# Designing a minibinder against urease accessory protein UreE

The target was urease accessory protein UreE from Gammaproteobacteria.

Target sequence: MIKFTHLVHHHHDEHHHNEEHAHNATELTICLTMQERTKSRLKVMLSDGSEAGLFLPRGTVLKEHDIVESDDGVQAMITAAEETVSTVYSDDLLLLAKACYHLGNRHVPLQVEAGWCRYLHDHVLDDMVQRLGLNVKVEQAKYQPEPGAYGGSSAGSHDGHHH

Starting minibinder: QLTQEEKEKETQKEVNKIMNSMKKHFNMNLEEVKKLAERWEKYKKENDVTKYTRRQLFRVLRKMYKQIKAEQ

Structure prediction before any mutation:
Amino acid sequence: MIKFTHLVHHHHDEHHHNEEHAHNATELTICLTMQERTKSRLKVMLSDGSEAGLFLPRGTVLKEHDIVESDDGVQAMITAAEETVSTVYSDDLLLLAKACYHLGNRHVPLQVEAGWCRYLHDHVLDDMVQRLGLNVKVEQAKYQPEPGAYGGSSAGSHDGHHH
Amino acid sequence: QLTQEEKEKETQKEVNKIMNSMKKHFNMNLEEVKKLAERWEKYKKENDVTKYTRRQLFRVLRKMYKQIKAEQ
Repeated sequence: MIKFTHLVHHHHDEHHHNEEHAHNATELTICLTMQERTKSRLKVMLSDGSEAGLFLPRGTVLKEHDIVESDDGVQAMITAAEETVSTVYSDDLLLLAKACYHLGNRHVPLQVEAGWCRYLHDHVLDDMVQRLGLNVKVEQAKYQPEPGAYGGSSAGSHDGHHH
Repeated sequence: QLTQEEKEKETQKEVNKIMNSMKKHFNMNLEEVKKLAERWEKYKKENDVTKYTRRQLFRVLRKMYKQIKAEQ
């Protein structure tokens, strides 16, 4: 069983060993949900059907397209799994901002993009957003919420504020 | 020793495992899965795939998947 122990940092140096292994690693992926990407130790399935383990430093939060590497130089790229999400599209930017505010005030991990936002599907949250005058689309999609107080936070720094 | 039929069954079991994993990792829809399986059946008629490693099987299948995506 392959054990992935560290992230590979992208580097422009032409003599970097990771360039040789990165070519091979682009063929293998690890498909993870948002919650799985926050775990430092996890049993995972590679895209070729083999089992592997994540044994990363505590506090590591994986992002889509991150490359993890084993001590033996095997690489795999992280992909975001599709999850059941609620997506809110709106051309009314003020209304969308209000929705993001109320969702954030409830500590909902939220993906925020130009013209839309996304959270894990929850009928109570959907109802609240609909009451604001927005339409909610329940779908299978990638979910990459903003780093923040407990849900999918990266860098363990001073960003732990809540409402 | 395994017969050729037994080797082919073992290889197909491995291929099915790889295809199931690819379906998840590449978010393949039903049509894409059917096209991939169809290309695989044609490929194995022209190639002795019972000698392939898992990584070699994966590389062939992944190349076929890329071709399927490029045609869409």

All structures were models, and effects on binding were predicted from their interfaces rather than measured.

## Helix 1 and the following loop

Round 1 introduced K17Q in binder helix 1, where the lysine grazed target G49. Predicted affinity increased over the starting design, and the variant became the reference, the design on which further mutations were made. Glutamine touched G49 just as lightly, so the contacts did not explain the gain.

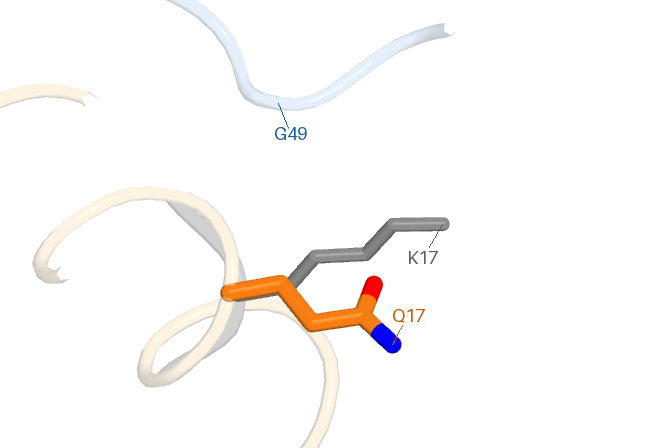
K17Q beside target G49, with the old side chain in gray, the new one in orange and the target in blue. Only one of the repeated predictions is pictured each time, with dashes for its possible hydrogen bonds; the discussion ignores those that don't recur across predictions.

Round 2 combined I18K, S21Y and H25F. Binder I18 had rested on target D48, S21 had hydrogen-bonded to the backbone of target L46 and S47, and H25 to target T29. With these mutations, the binder was expected to bind far worse. No reliable complex emerged. Tyrosine may have been too bulky so near the target backbone, although no mutation was isolated.

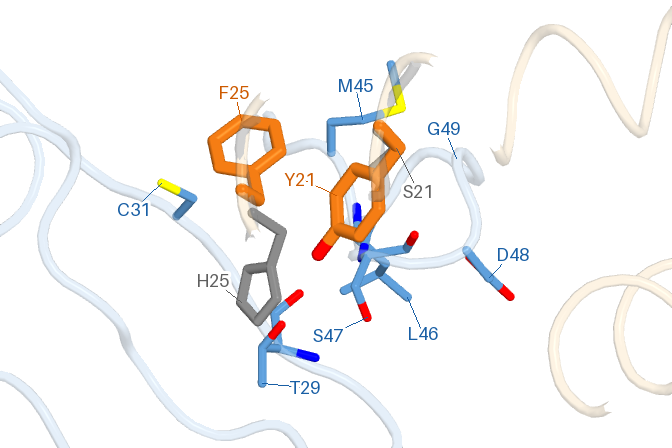
H25F and S21Y laid onto the earlier pose, near target T29 and M45 to G49.

Round 3 tested N27E in the binder's loop, where asparagine lay against target E82. The computed effect was unfavorable for binding. The new carboxylate sat close to that of E82, suggesting repulsion in this arrangement.

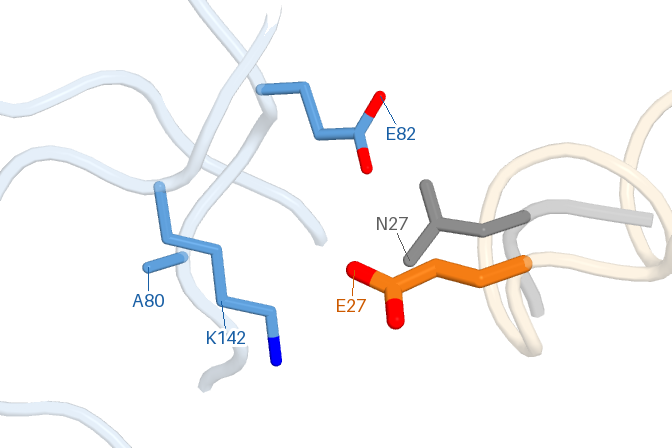
N27E with target A80, E82 and K142.

## Helix 3 and the neighboring face of helix 1

Round 4 made R62Q in helix 3, replacing an arginine that brushed target E27. Against the reference, it was predicted to leave a poorer binder. Glutamine kept the faint contact but lacked the positive charge, which may have attracted E27 even without a salt bridge.

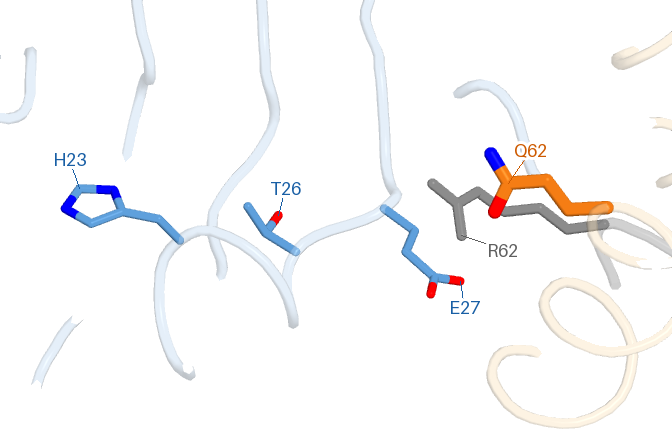
R62Q with target H23, T26 and E27.

In round 5, R55Y replaced an arginine that leaned on target L28 and formed a salt bridge with target D48. Modelled affinity fell sharply, and the binder could not be placed with confidence. Tyrosine cannot supply that charge pairing, a plausible cause of the loss.

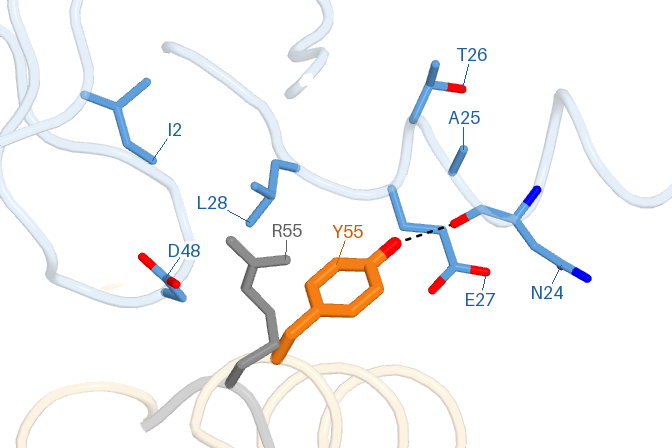
R55Y with target N24 to L28 and D48.

Round 6 brought together I18V, H25F and R59L, at positions that had respectively touched target D48, hydrogen-bonded to target T29 and formed a salt bridge with target E27. This binder was predicted to bind much worse, and its placement was uncertain. Removing polar partners from both helices at once may have been responsible.

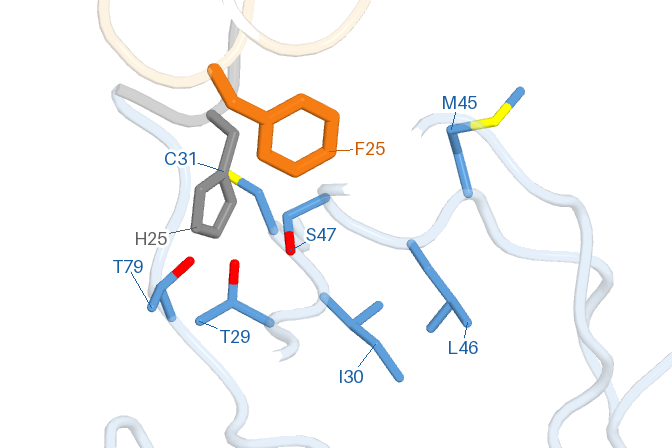
H25F among target T29 to C31, M45 to S47 and T79.

Round 7 tested S21E, H25K and F58Y. Binder S21 and H25 had supplied the hydrogen bonds already described, while F58 lay against target E27, L28, S47 and D48. The computed effect was strongly unfavorable, again without a dependable binding mode. Long, charged side chains at 21 and 25 may have fitted poorly against the target backbone, but the individual effects could not be separated.

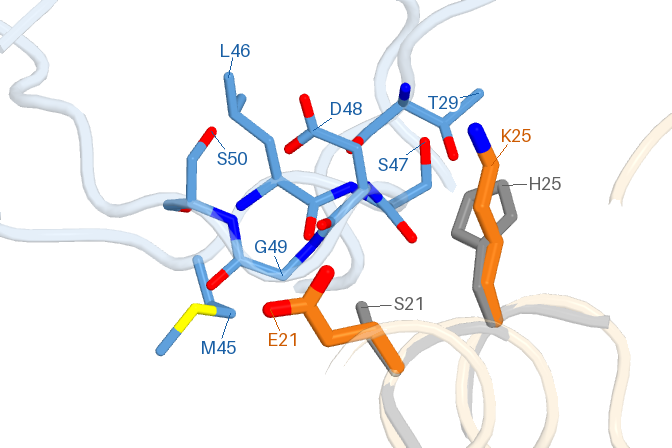
H25K and S21E superimposed on the earlier pose, near target T29 and M45 to S50.

In round 8, R62D placed an acid where arginine had skimmed target E27. The prediction was for a weaker binder than the reference. Aspartate made no lasting contact, and its charge presumably suited this acidic neighborhood less well.

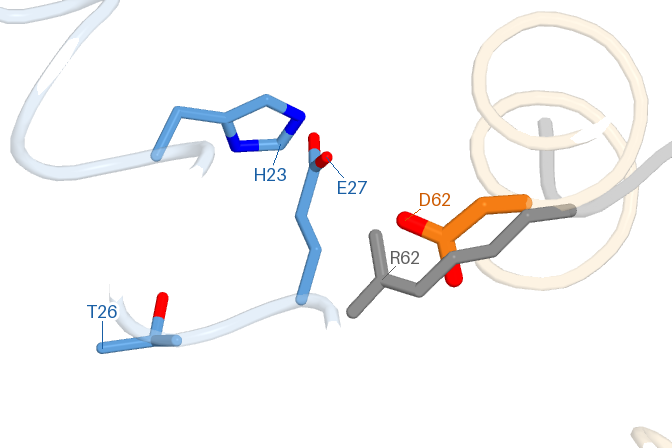
R62D with target H23, T26 and E27.

## Binder positions 25, 58 and 62

Round 9 examined H25F alone, removing the histidine that hydrogen-bonded to target T29 and touched S47. Predicted affinity decreased. Phenylalanine settled against target I30, C31 and M45 to S47, but offered no hydrogen bond. Binder N27 also lost target E82, and binder R55 lost target L28 and D48. Nonpolar packing apparently could not replace polar anchoring. Because a complex still formed, the accompanying mutations probably contributed to the larger losses in rounds 2 and 6.

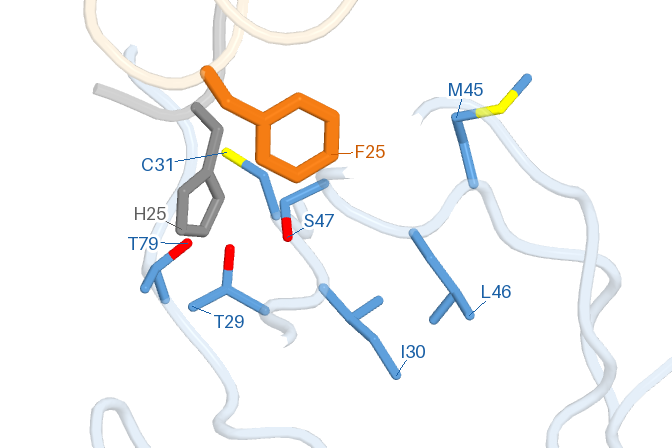
H25F with target T29 to C31, M45 to S47 and T79.

Round 10 isolated F58Y, at the ring lying against target E27, L28, S47 and D48. The binder was expected to bind better, and it became the reference. Tyrosine preserved the packing and added hydrogen bonds to target S47 and the backbone of target E27. Its hydroxyl likely satisfied polar groups bordering the ring, which suggests that the trouble in round 7 lay with S21E or H25K.

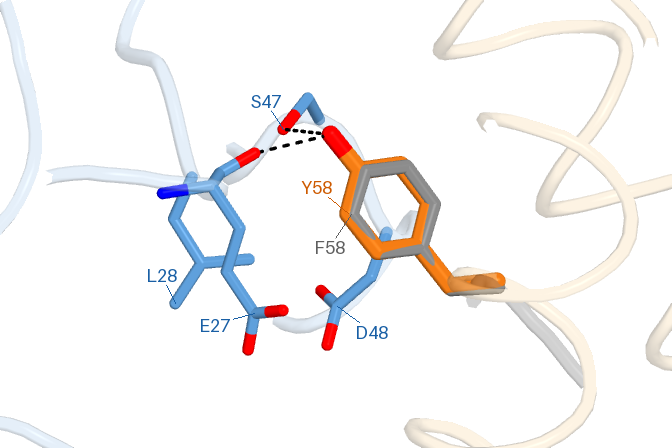
F58Y with target E27, L28, S47 and D48.

Round 11 made R62E. In the new reference, this arginine rested on target E27 and hydrogen-bonded to its backbone. The modelled effect was highly unfavorable. Glutamate retained only a glancing contact, binder R55 lost its salt bridges to target E27 and D48, and binder K24 left target C31. Every replacement of R62 had now fared worse, consistent with a preference for positive charge there.

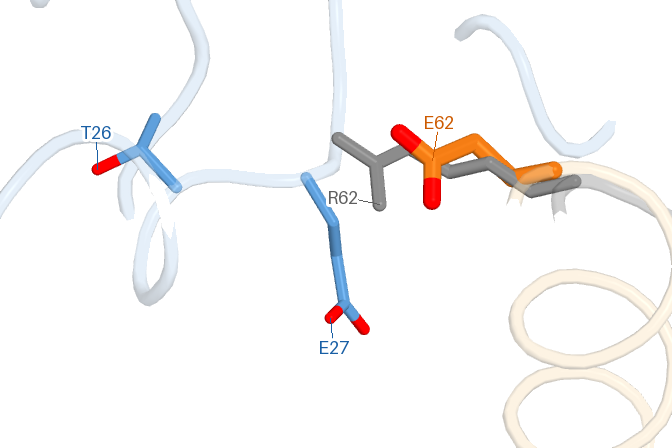
R62E with target T26 and E27.

## The target strands and the surrounding rim

Round 12 combined N20K, S21G and H25N. Binder N20 had no persistent partner, S21 bonded to the backbone of target L46 and S47, and H25 to target T29 and the backbone of M45. The variant was predicted to be a better binder and was carried forward. K20 lay on target M45, G21 lightly touched the target, and N25 hydrogen-bonded to target T29 and the backbone of C31, M45 and L46. Binder M22 gained a backbone-to-backbone hydrogen bond with target S47, binder F26 met the same serine, and binder R54 formed a salt bridge with target D48, although binder K24 and N27 lost contacts. Smaller side chains probably let helix 1 approach more closely, but the credit belonged to the combination.

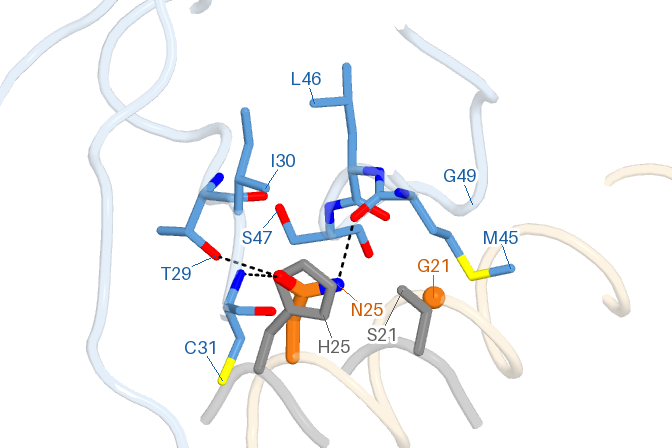
H25N and S21G with target T29 to C31, M45 to S47 and G49.

Round 13 tested G21V, where glycine just reached target M45, L46, S47 and G49. Computed affinity dropped steeply. Valine pressed on S47, and binder R54 and R55 gained contacts with target D48, but binder M22 lost its backbone bond and N25 its bonds to target C31 and M45. The branched side chain seemed to wedge the helix away.

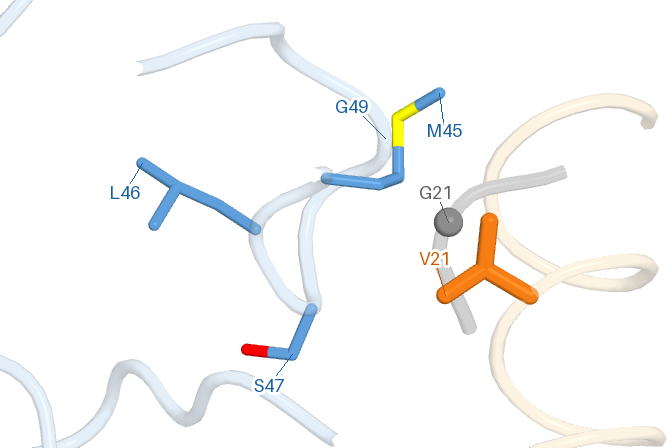
G21V with target M45, L46, S47 and G49.

Round 14 introduced I18L, Y58I and R59F, replacing the residue resting on target D48, the hydrogen-bonding ring and an arginine paired with target E27. Far worse binding was expected, and the models gave no trustworthy arrangement. Loss of the polar groups on helix 3 was a plausible, though unisolated, cause.

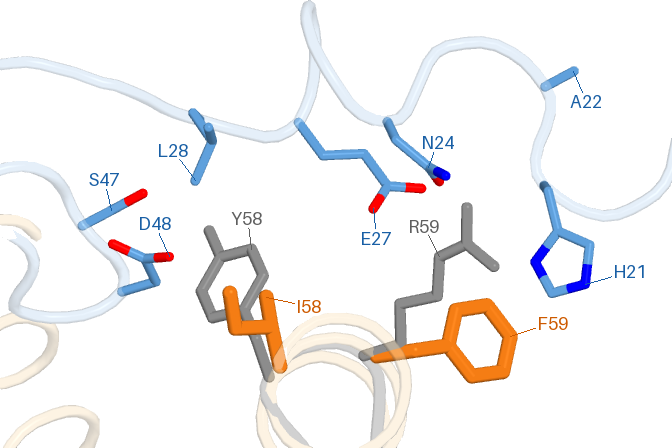
Y58I and R59F overlaid on the earlier pose, near target E27, L28, S47 and D48.

In round 15, N25E replaced the amide bonded to target T29 and the backbone of C31, M45 and L46. The predicted effect was markedly unfavorable. Glutamate kept the bonds to T29 and C31 and reached target T79, but lost those to M45 and L46, while binder F26 left target S47. Unlike an amide, a carboxylate cannot donate hydrogen bonds to backbone carbonyls, and its charge may have been costly to bury.

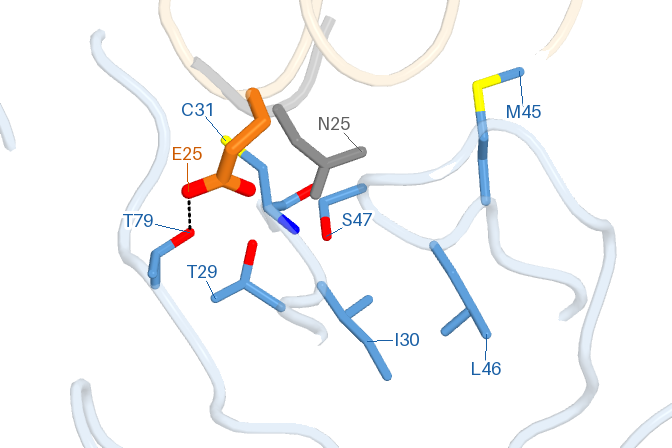
N25E with target T29 to C31, M45 to S47 and T79.

Round 16 combined I18S, N27E and K34Q. Binder I18 lay on target D48, N27 hardly reached target E82, and K34, in helix 2, had no regular contact. The variant was predicted to be a stronger binder and became the reference. S18 hydrogen-bonded to the backbone of target D48, binder E27 bonded to the backbone of target E82 and lay against C31 and A81, and Q34 remained without a partner. Binder Q17 gained a backbone bond to target G49 and binder K24 met target M45, while binder R54 lost its salt bridge. The remodelled helix 1 may have positioned the glutamate better than in round 3, though N27E could also have been merely tolerated.

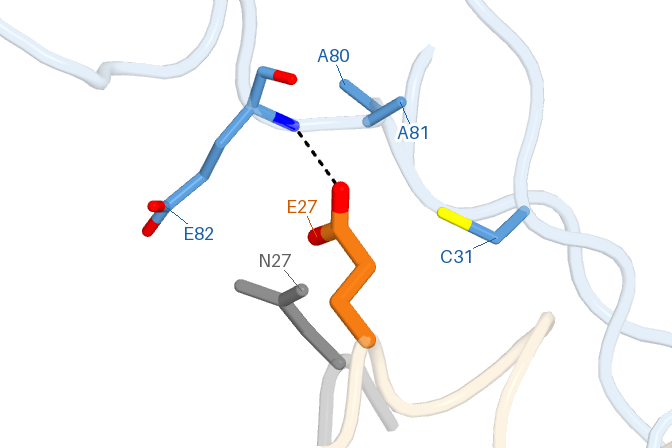
N27E with target C31, A80, A81 and E82.

## The resulting interface

The round 16 design was the best overall, carrying K17Q, I18S, N20K, S21G, H25N, N27E, K34Q and F58Y. It was predicted to bind far better than the starting design, through a confidently modelled interface.

Final sequence: QLTQEEKEKETQKEVNQSMKGMKKNFEMNLEEVQKLAERWEKYKKENDVTKYTRRQLYRVLRKMYKQIKAEQ

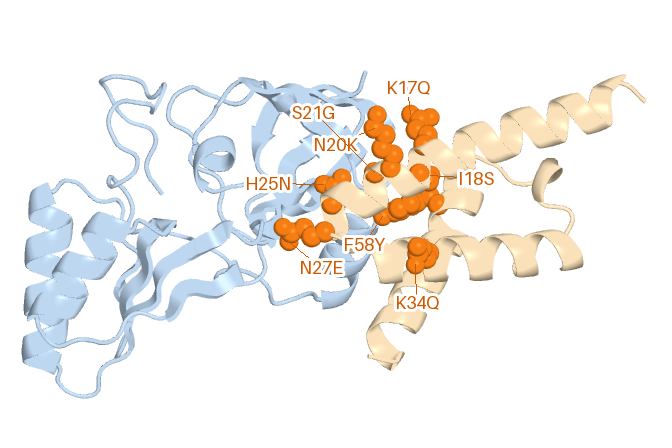
The final complex, with the target in pale blue, the binder in pale orange and the changed side chains as orange spheres.

The predictions favored a close, polar fit between binder helix 1 and the target backbone around C31 and M45 to G49. This meant glycine at binder position 21 and asparagine at 25, supported by glutamine at 17, serine at 18 and lysine side chains lying on target M45. On helix 3, they favored tyrosine at 58, which both packed and hydrogen-bonded, and arginines facing target E27 and D48, with direct evidence at 55 and 62 and weaker support at 54 and 59. They disfavored bulk at 21, phenylalanine or charge at 25, acids at 62 and the exchange of helix 3 salt bridges for nonpolar contact. Glutamate at binder position 27 appeared acceptable only in a setting where it could reach the backbone of target E82.